The target is a MarR family winged helix-turn-helix transcriptional regulator from Alphaproteobacteria.

Target sequence: MMYLMPMTQNENDTASLIFEILRLQGKLTTAGEQLVGPLGLTPARWQILGSIANVPMTMADIARFLGNARQSVRRIVSELEAEGLVELRENPRHKRAPLIALTPQGTKIYALANQQRLPWNARLAAELDDGEAAQALRTLQKLSALLK

Starting minibinder: SEALNRLLRVTMKVVAADPDQTERFNARFARRVLDNLLRQGRITPEEYDRYFAEAQELYRDLQRQFRRRR

Structure prediction before any mutation:
């Protein structure tokens, strides 16, 4: 026999959190466009550059890392390659899945983006209490792990 | 603003510094950036024209330098 139960406070708070995450995403997209638009970047282009900044990755790995559709990643990588910001390299482990890497120009553009991001990040951090961001991060990562 | 001017100049220099970069590609990149800034109200039409002209002159100057070095 199944019972219909009202939502607990924790369930209500979780639903509210999820809604707020969606709203925050829109605000972060707008902020990112303002920060890096003069660099010829969008938030999506910026995220792709960041995902490969330390280690080259396949398109499938980039899409998985960012939680993005593979077709969208492929289109953006093609545009970045045409602009000289990324390049395709042979993948010794899988000949049909090239590695995407930053070019020297891409590395410089990404460094400029970090130069814009760091003061912006510091302003936000100054408004948060110690530990608040770390706790929120743990909660967000826990939710992310429950979703595929 | 002065910060925006500086960032645009550095950005165009980074992109134009590829010695194999074509003039047409550089112009297309500059227009894409400036179109977005104009749409966002961050620059005026007069600033758009000025920044575009500066970007193209920078490209030509850098390409002349690459050719003179050889």

Every structure and outcome here comes from computer prediction, and none has been measured.

## Mutant 1

Change the binder's Arg6 to Met, in helix 1, and what you get is a decline in predicted binding. Neither version docks convincingly, so contacts can't tell us why. We keep the starting design.

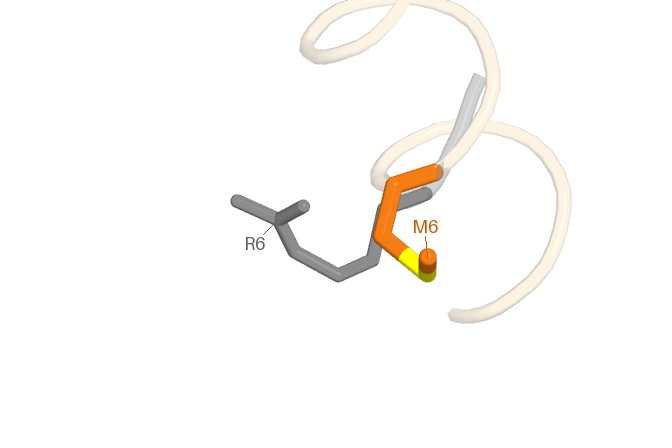
Arg6 to Met, with no target residue near enough to draw; throughout the close-ups, old side chains are gray, new ones orange and target residues blue. Dashes in these pictures mark polar contacts in a single prediction; the text follows the consensus of the predictions, so the two can differ.

## Mutant 2

Here's what Val10 to Ile in helix 1 and Phe25 to Tyr in helix 2 do together: they lower predicted affinity. The binder still has no reliable placement, and we can't separate the mutations' effects. Both are dropped.

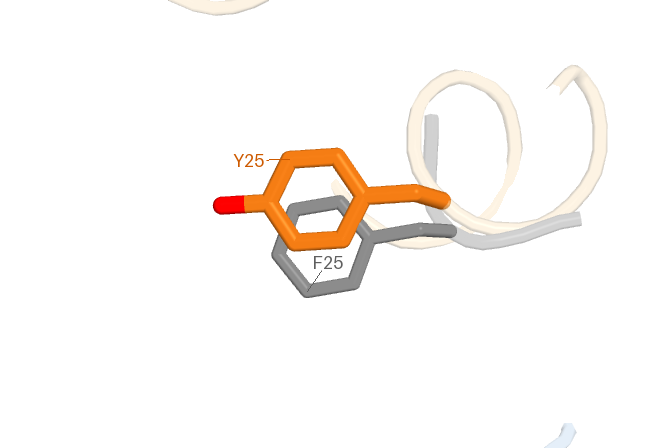
Phe25 to Tyr, the old binder overlaid on the new pose, with no target residue within range.

## Mutant 3

The mutant with Gln21 to Leu and Phe25 to Gln, set against the starting design, is predicted to bind far more strongly. Now we have a credible pose. Leu21, in a loop, grazes the target's Gly84, while Gln25 brushes the stretch from Glu81 to Gly84.

A polar glutamine may suit that acidic patch better than an aromatic ring, but such light contacts hardly explain the gain, and neither mutation can claim it alone. This becomes the best design so far.

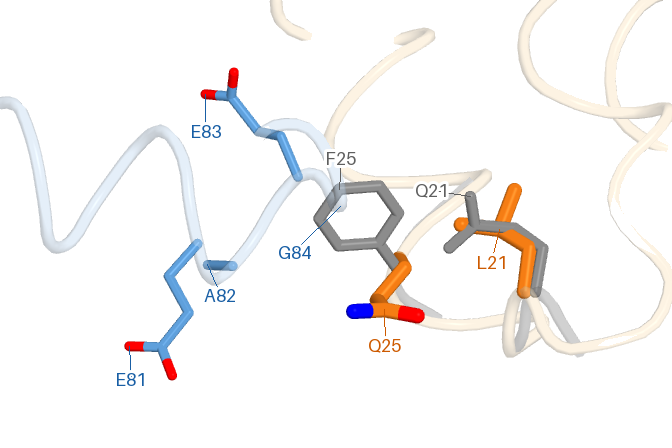
Gln21 to Leu and Phe25 to Gln beside target Glu81, Ala82, Glu83 and Gly84, the old binder overlaid on the new pose.

## Mutant 4

Grafting Lys13 to Glu onto the best design so far loosens its predicted grip. Neither side chain at this helix 1 position holds a lasting target contact. Elsewhere, the binder's Phe29 loses touch with the target's Ile109, so the effect may be indirect. Lys13 stays.

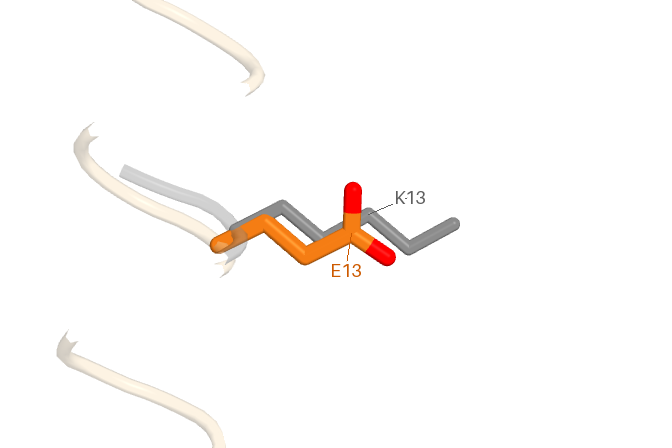
Lys13 to Glu, with no target residue close enough to show.

## Mutant 5

With Leu37 to Tyr and Gln40 to Phe, both in helix 2, the binder is expected to hold much less tightly. Leu37 had rested against the target's Pro38, and Gln40 had touched Gln34 and hydrogen-bonded to the backbone of Glu33. Now the pose is uncertain. Phenylalanine can't make that bond, and tyrosine may be too bulky, though either could be responsible. We keep neither.

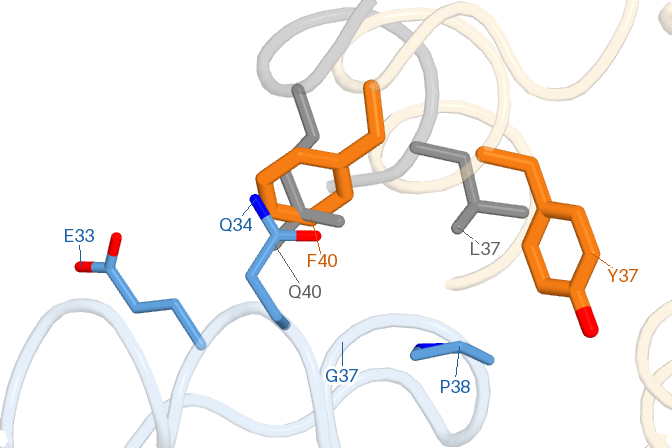
Leu37 to Tyr and Gln40 to Phe near target Glu33, Gln34, Gly37 and Pro38.

## Mutant 6

Introduce Asn36 to Ala, in helix 2, and predicted binding declines. The asparagine's amide had hydrogen-bonded to the backbone of the target's Gly37 and Leu41. Alanine has no polar group to offer and falls out of contact. Other contacts come and go, but the missing bonds are the likely cost. Asn36 stays.

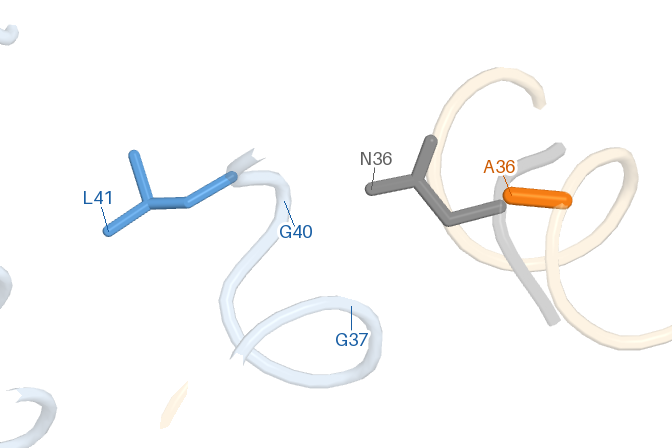
Asn36 to Ala beside target Gly37, Gly40 and Leu41.

## Mutant 7

Here's what Arg32 to Lys and Asn36 to Asp do: they sharply lower predicted affinity. Arg32, also in helix 2, had formed salt bridges with the target's Glu79 and Glu83, despite the like charge of Arg45 nearby. The mutant has no dependable pose.

Lysine keeps the charge but lacks arginine's broad head, and aspartate can't donate hydrogen bonds as asparagine does. Either loss could matter, and both mutations are dropped.

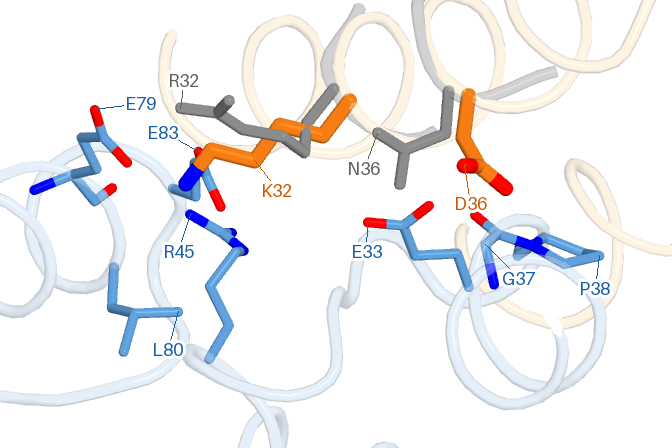
Arg32 to Lys and Asn36 to Asp overlaid on the earlier pose, with target residues including Gly37, Arg45, Glu79 and Glu83.

## Mutant 8

The Leu37 to Phe mutant, set against the best design so far, is a much weaker binder in the model. The leucine's fit against the target's Pro38 gives way to uncertain docking. Both aromatic replacements have now fared badly, this one alone, suggesting little room for a ring. Leu37 stays.

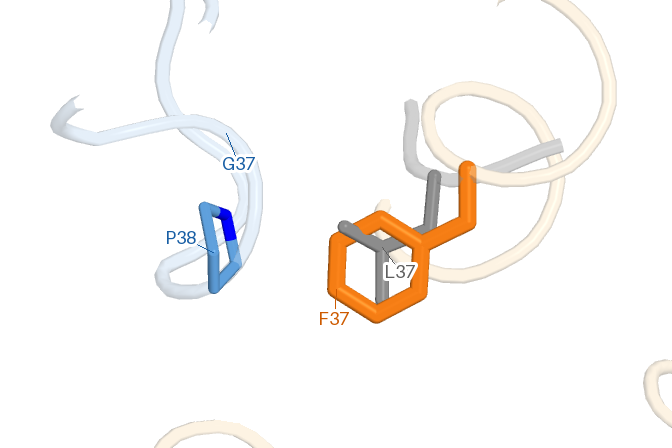
Leu37 to Phe next to target Gly37 and Pro38.

## Mutant 9

Grafting on Arg32 to Tyr greatly loosens the predicted grip. Tyrosine is neutral and can't form salt bridges with the target's Glu79 and Glu83, and the binder no longer settles into a clear pose. That pairing probably anchors helix 2, so we keep Arg32.

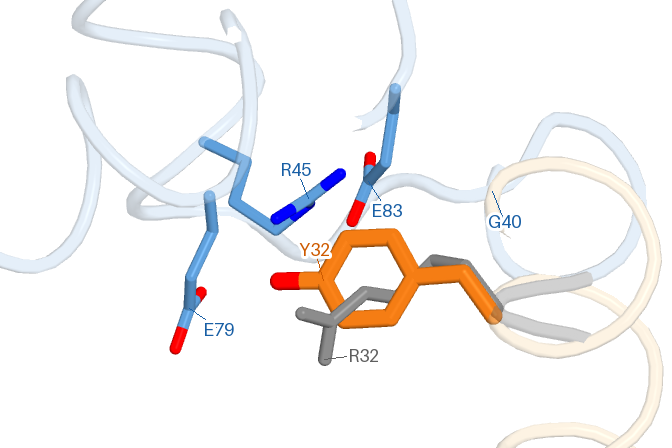
Arg32 to Tyr overlaid on the earlier pose, with target Gly40, Arg45, Glu79 and Glu83.

## Mutant 10

With Leu21 to Arg, the binder is predicted to hold more tightly. Where leucine only skimmed the target's Gly84, arginine hydrogen-bonds to the backbone of Glu83. A long, positive donor plausibly suits this acidic patch.

The gain comes even though the binder's Asn36 loses its bond to Leu41, and its Gln40 parts from Gln34. This is now the best design so far.

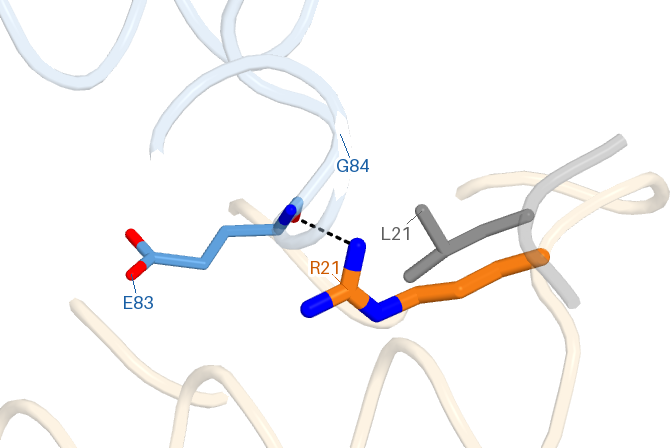
Leu21 to Arg beside target Glu83 and Gly84.

## Mutant 11

Introduce Val14 to Glu, in helix 1, and you get an improvement in predicted binding. Like valine, glutamate lies against the target's Lys108 and Leu112, but its backbone now also hydrogen-bonds to Lys108. The binder's Asn36 regains its bond to Leu41, too.

A negative charge beside lysine may help, although no salt bridge appears. We carry Glu14 forward.

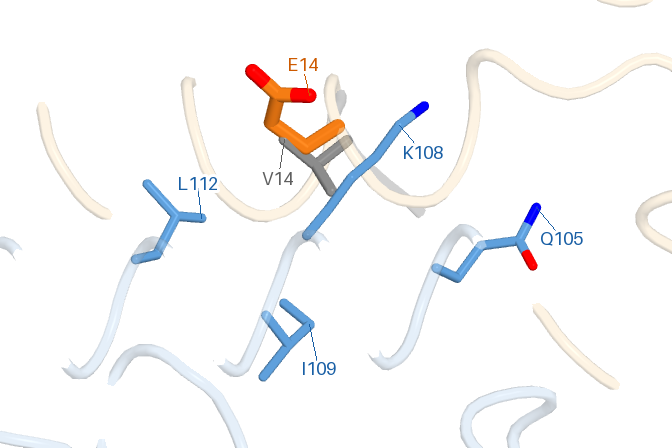
Val14 to Glu among target Gln105, Lys108, Ile109 and Leu112.

## Mutant 12

Here's what Val10 to Leu and Lys13 to Glu do together: they cut predicted affinity steeply. Val10 had nestled against the target's Leu112, which leucine now scarcely reaches. Position 13 stays clear of the target either way. These small changes don't account for so large a drop. Both mutations are dropped.

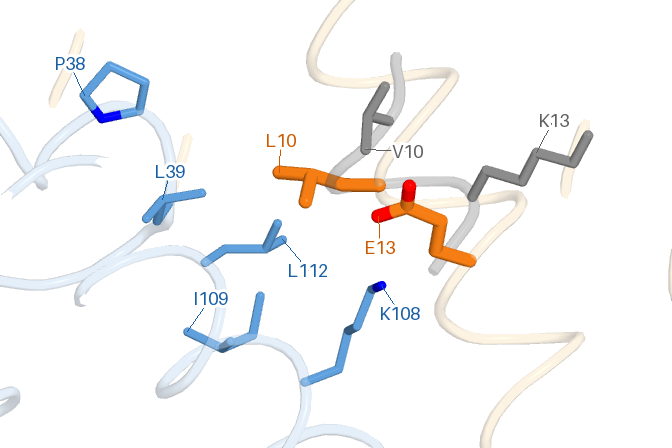
Val10 to Leu and Lys13 to Glu, the old binder overlaid on the new pose, with target Pro38, Leu39, Lys108, Ile109 and Leu112.

## Mutant 13

The mutant with Asp18 to Gly in a loop and Gln56 to Met in helix 3 is predicted to bind about as well as the best design so far. Glycine gives up Asp18's hydrogen bond to the target's Gln105, and the binder's Glu14 and Val15 lose contacts as well. But the backbone of Ala17 picks up a bond to Gln105, perhaps compensating. Position 56 has no lasting contact in either form. We adopt neither.

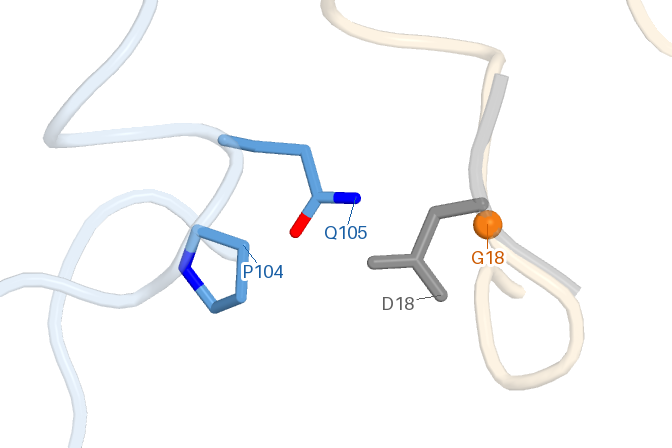
Asp18 to Gly near target Pro104 and Gln105.

## Mutant 14

Grafting on Val33 to Phe, in helix 2, badly loosens the modelled grip. Valine had fitted against the target's Pro38 and Gly40, and with phenylalanine the docking becomes unreliable. Lying against a glycine means lying close to the backbone, which probably leaves no space for a ring. Val33 stays.

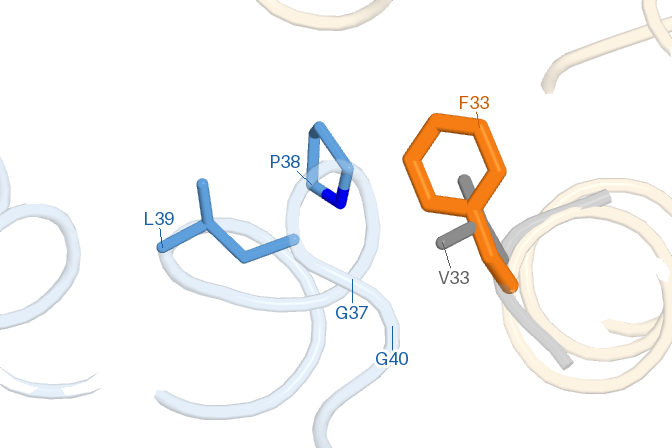
Val33 to Phe against target Gly37, Pro38, Leu39 and Gly40.

## Mutant 15

With Met12 to Gln and Glu14 to Leu, the binder is expected to hold far less tightly. Position 12 stays off the target. Leu14 meets the target's Gln105 and Ile109 instead of Lys108 and Leu112, and the backbone bond is gone.

Helix 1 seems to shift: the binder's Arg6, Lys13 and Ala17 gain contacts, while Leu4 leaves Pro38 and Leu7 leaves Pro38 and Leu39. We can't assign this to one mutation, and we keep neither.

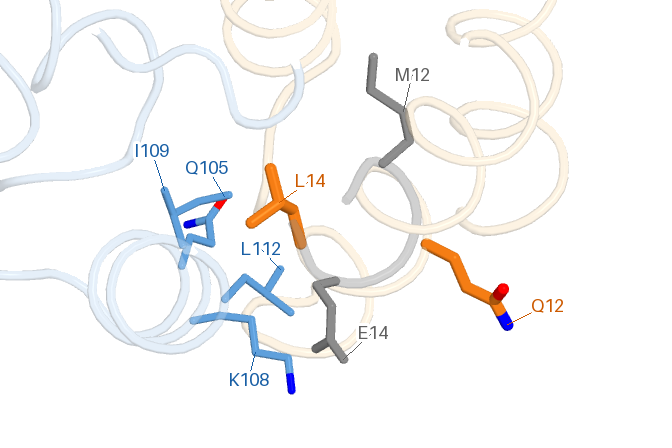
Met12 to Gln and Glu14 to Leu, with target Gln105, Lys108, Ile109 and Leu112.

## Mutant 16

Introduce Leu4 to Tyr, early in helix 1, and predicted binding falls steeply. Leucine had leaned on the target's Pro38, whereas tyrosine finds no stable partner. The binder's Glu14 also loses Leu112, and its Asn36 loses Gly37, so the larger ring seems to unsettle both helices. Leu4 stays.

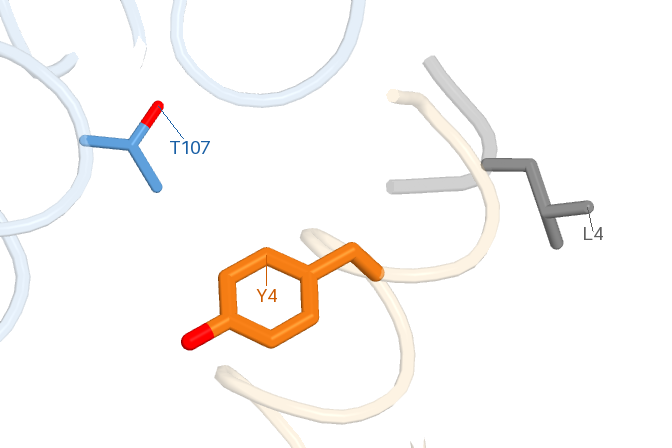
Leu4 to Tyr, the old binder overlaid on the new pose, with target Thr107.

## Mutant 17

Here's what Val10 to Leu does alone: it leaves predicted affinity about unchanged. Leucine sits against the target's Leu112 as valine does, so either hydrophobic side chain apparently serves. We stay with Val10.

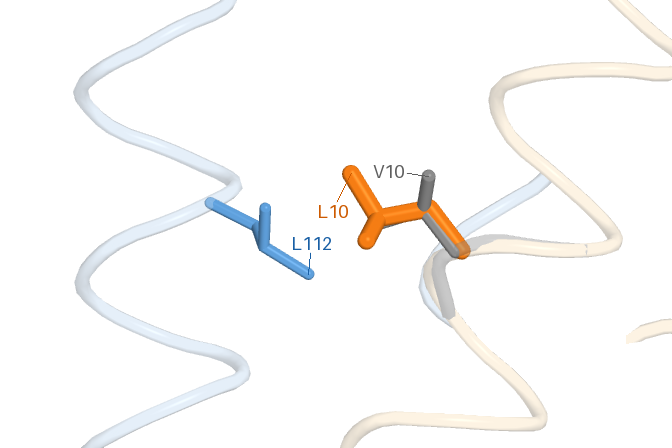
Val10 to Leu beside target Leu112.

## Mutant 18

The Lys13 to Glu mutant, set against the best design so far, is a roughly equivalent binder in the model. Neither side chain engages the target, and Lys13 stays. Yet this mutation hurt an earlier design, and did much worse paired with Val10 to Leu. Its effect seems to depend on context, in ways the contacts don't explain.

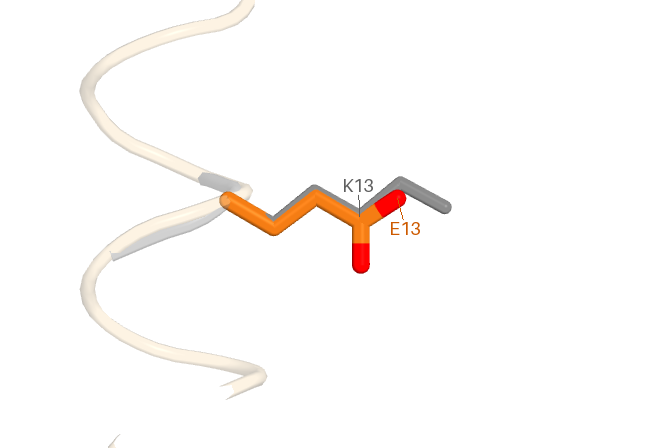
Lys13 to Glu, with no target residue in drawing range.

## What this target wants

The best design overall is mutant 11, carrying Val14 to Glu, Gln21 to Arg and Phe25 to Gln. It docks confidently and is predicted to bind far better than the start.

Final sequence: SEALNRLLRVTMKEVAADPDRTERQNARFARRVLDNLLRQGRITPEEYDRYFAEAQELYRDLQRQFRRRR

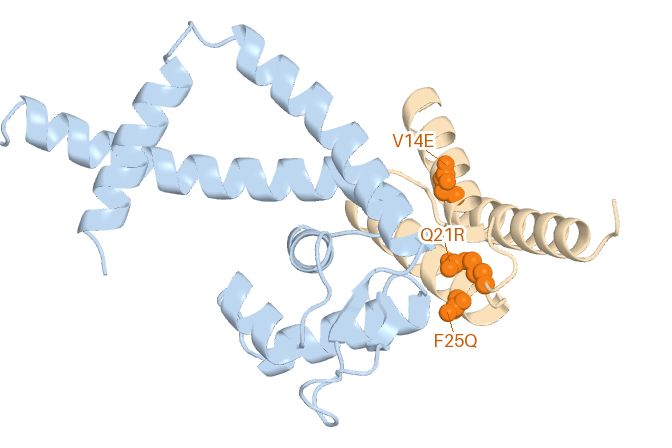
The whole final complex, target pale blue and binder pale orange, with side chains that differ from the start as orange spheres.

Around the target's Pro38, Leu39 and Gly40, the predictions favor aliphatic side chains at binder positions 4, 33 and 37. Leu7 and Phe29, never varied, extend that hydrophobic surface. Against the target's Leu112, binder position 10 accepts valine or leucine.

Toward the acidic patch around the target's Glu79 and Glu83, they favor the binder's Arg32 and Arg21, with Gln25 alongside, though Gln25 was never tested alone. They also favor Asn36 for bonding to the target's backbone, and Glu14 beside the target's Lys108.

What they suggest avoiding is an aromatic ring at positions 4, 32, 33 or 37, the loss of Asn36's amide, and the assumption that mutations harmless alone will be harmless together.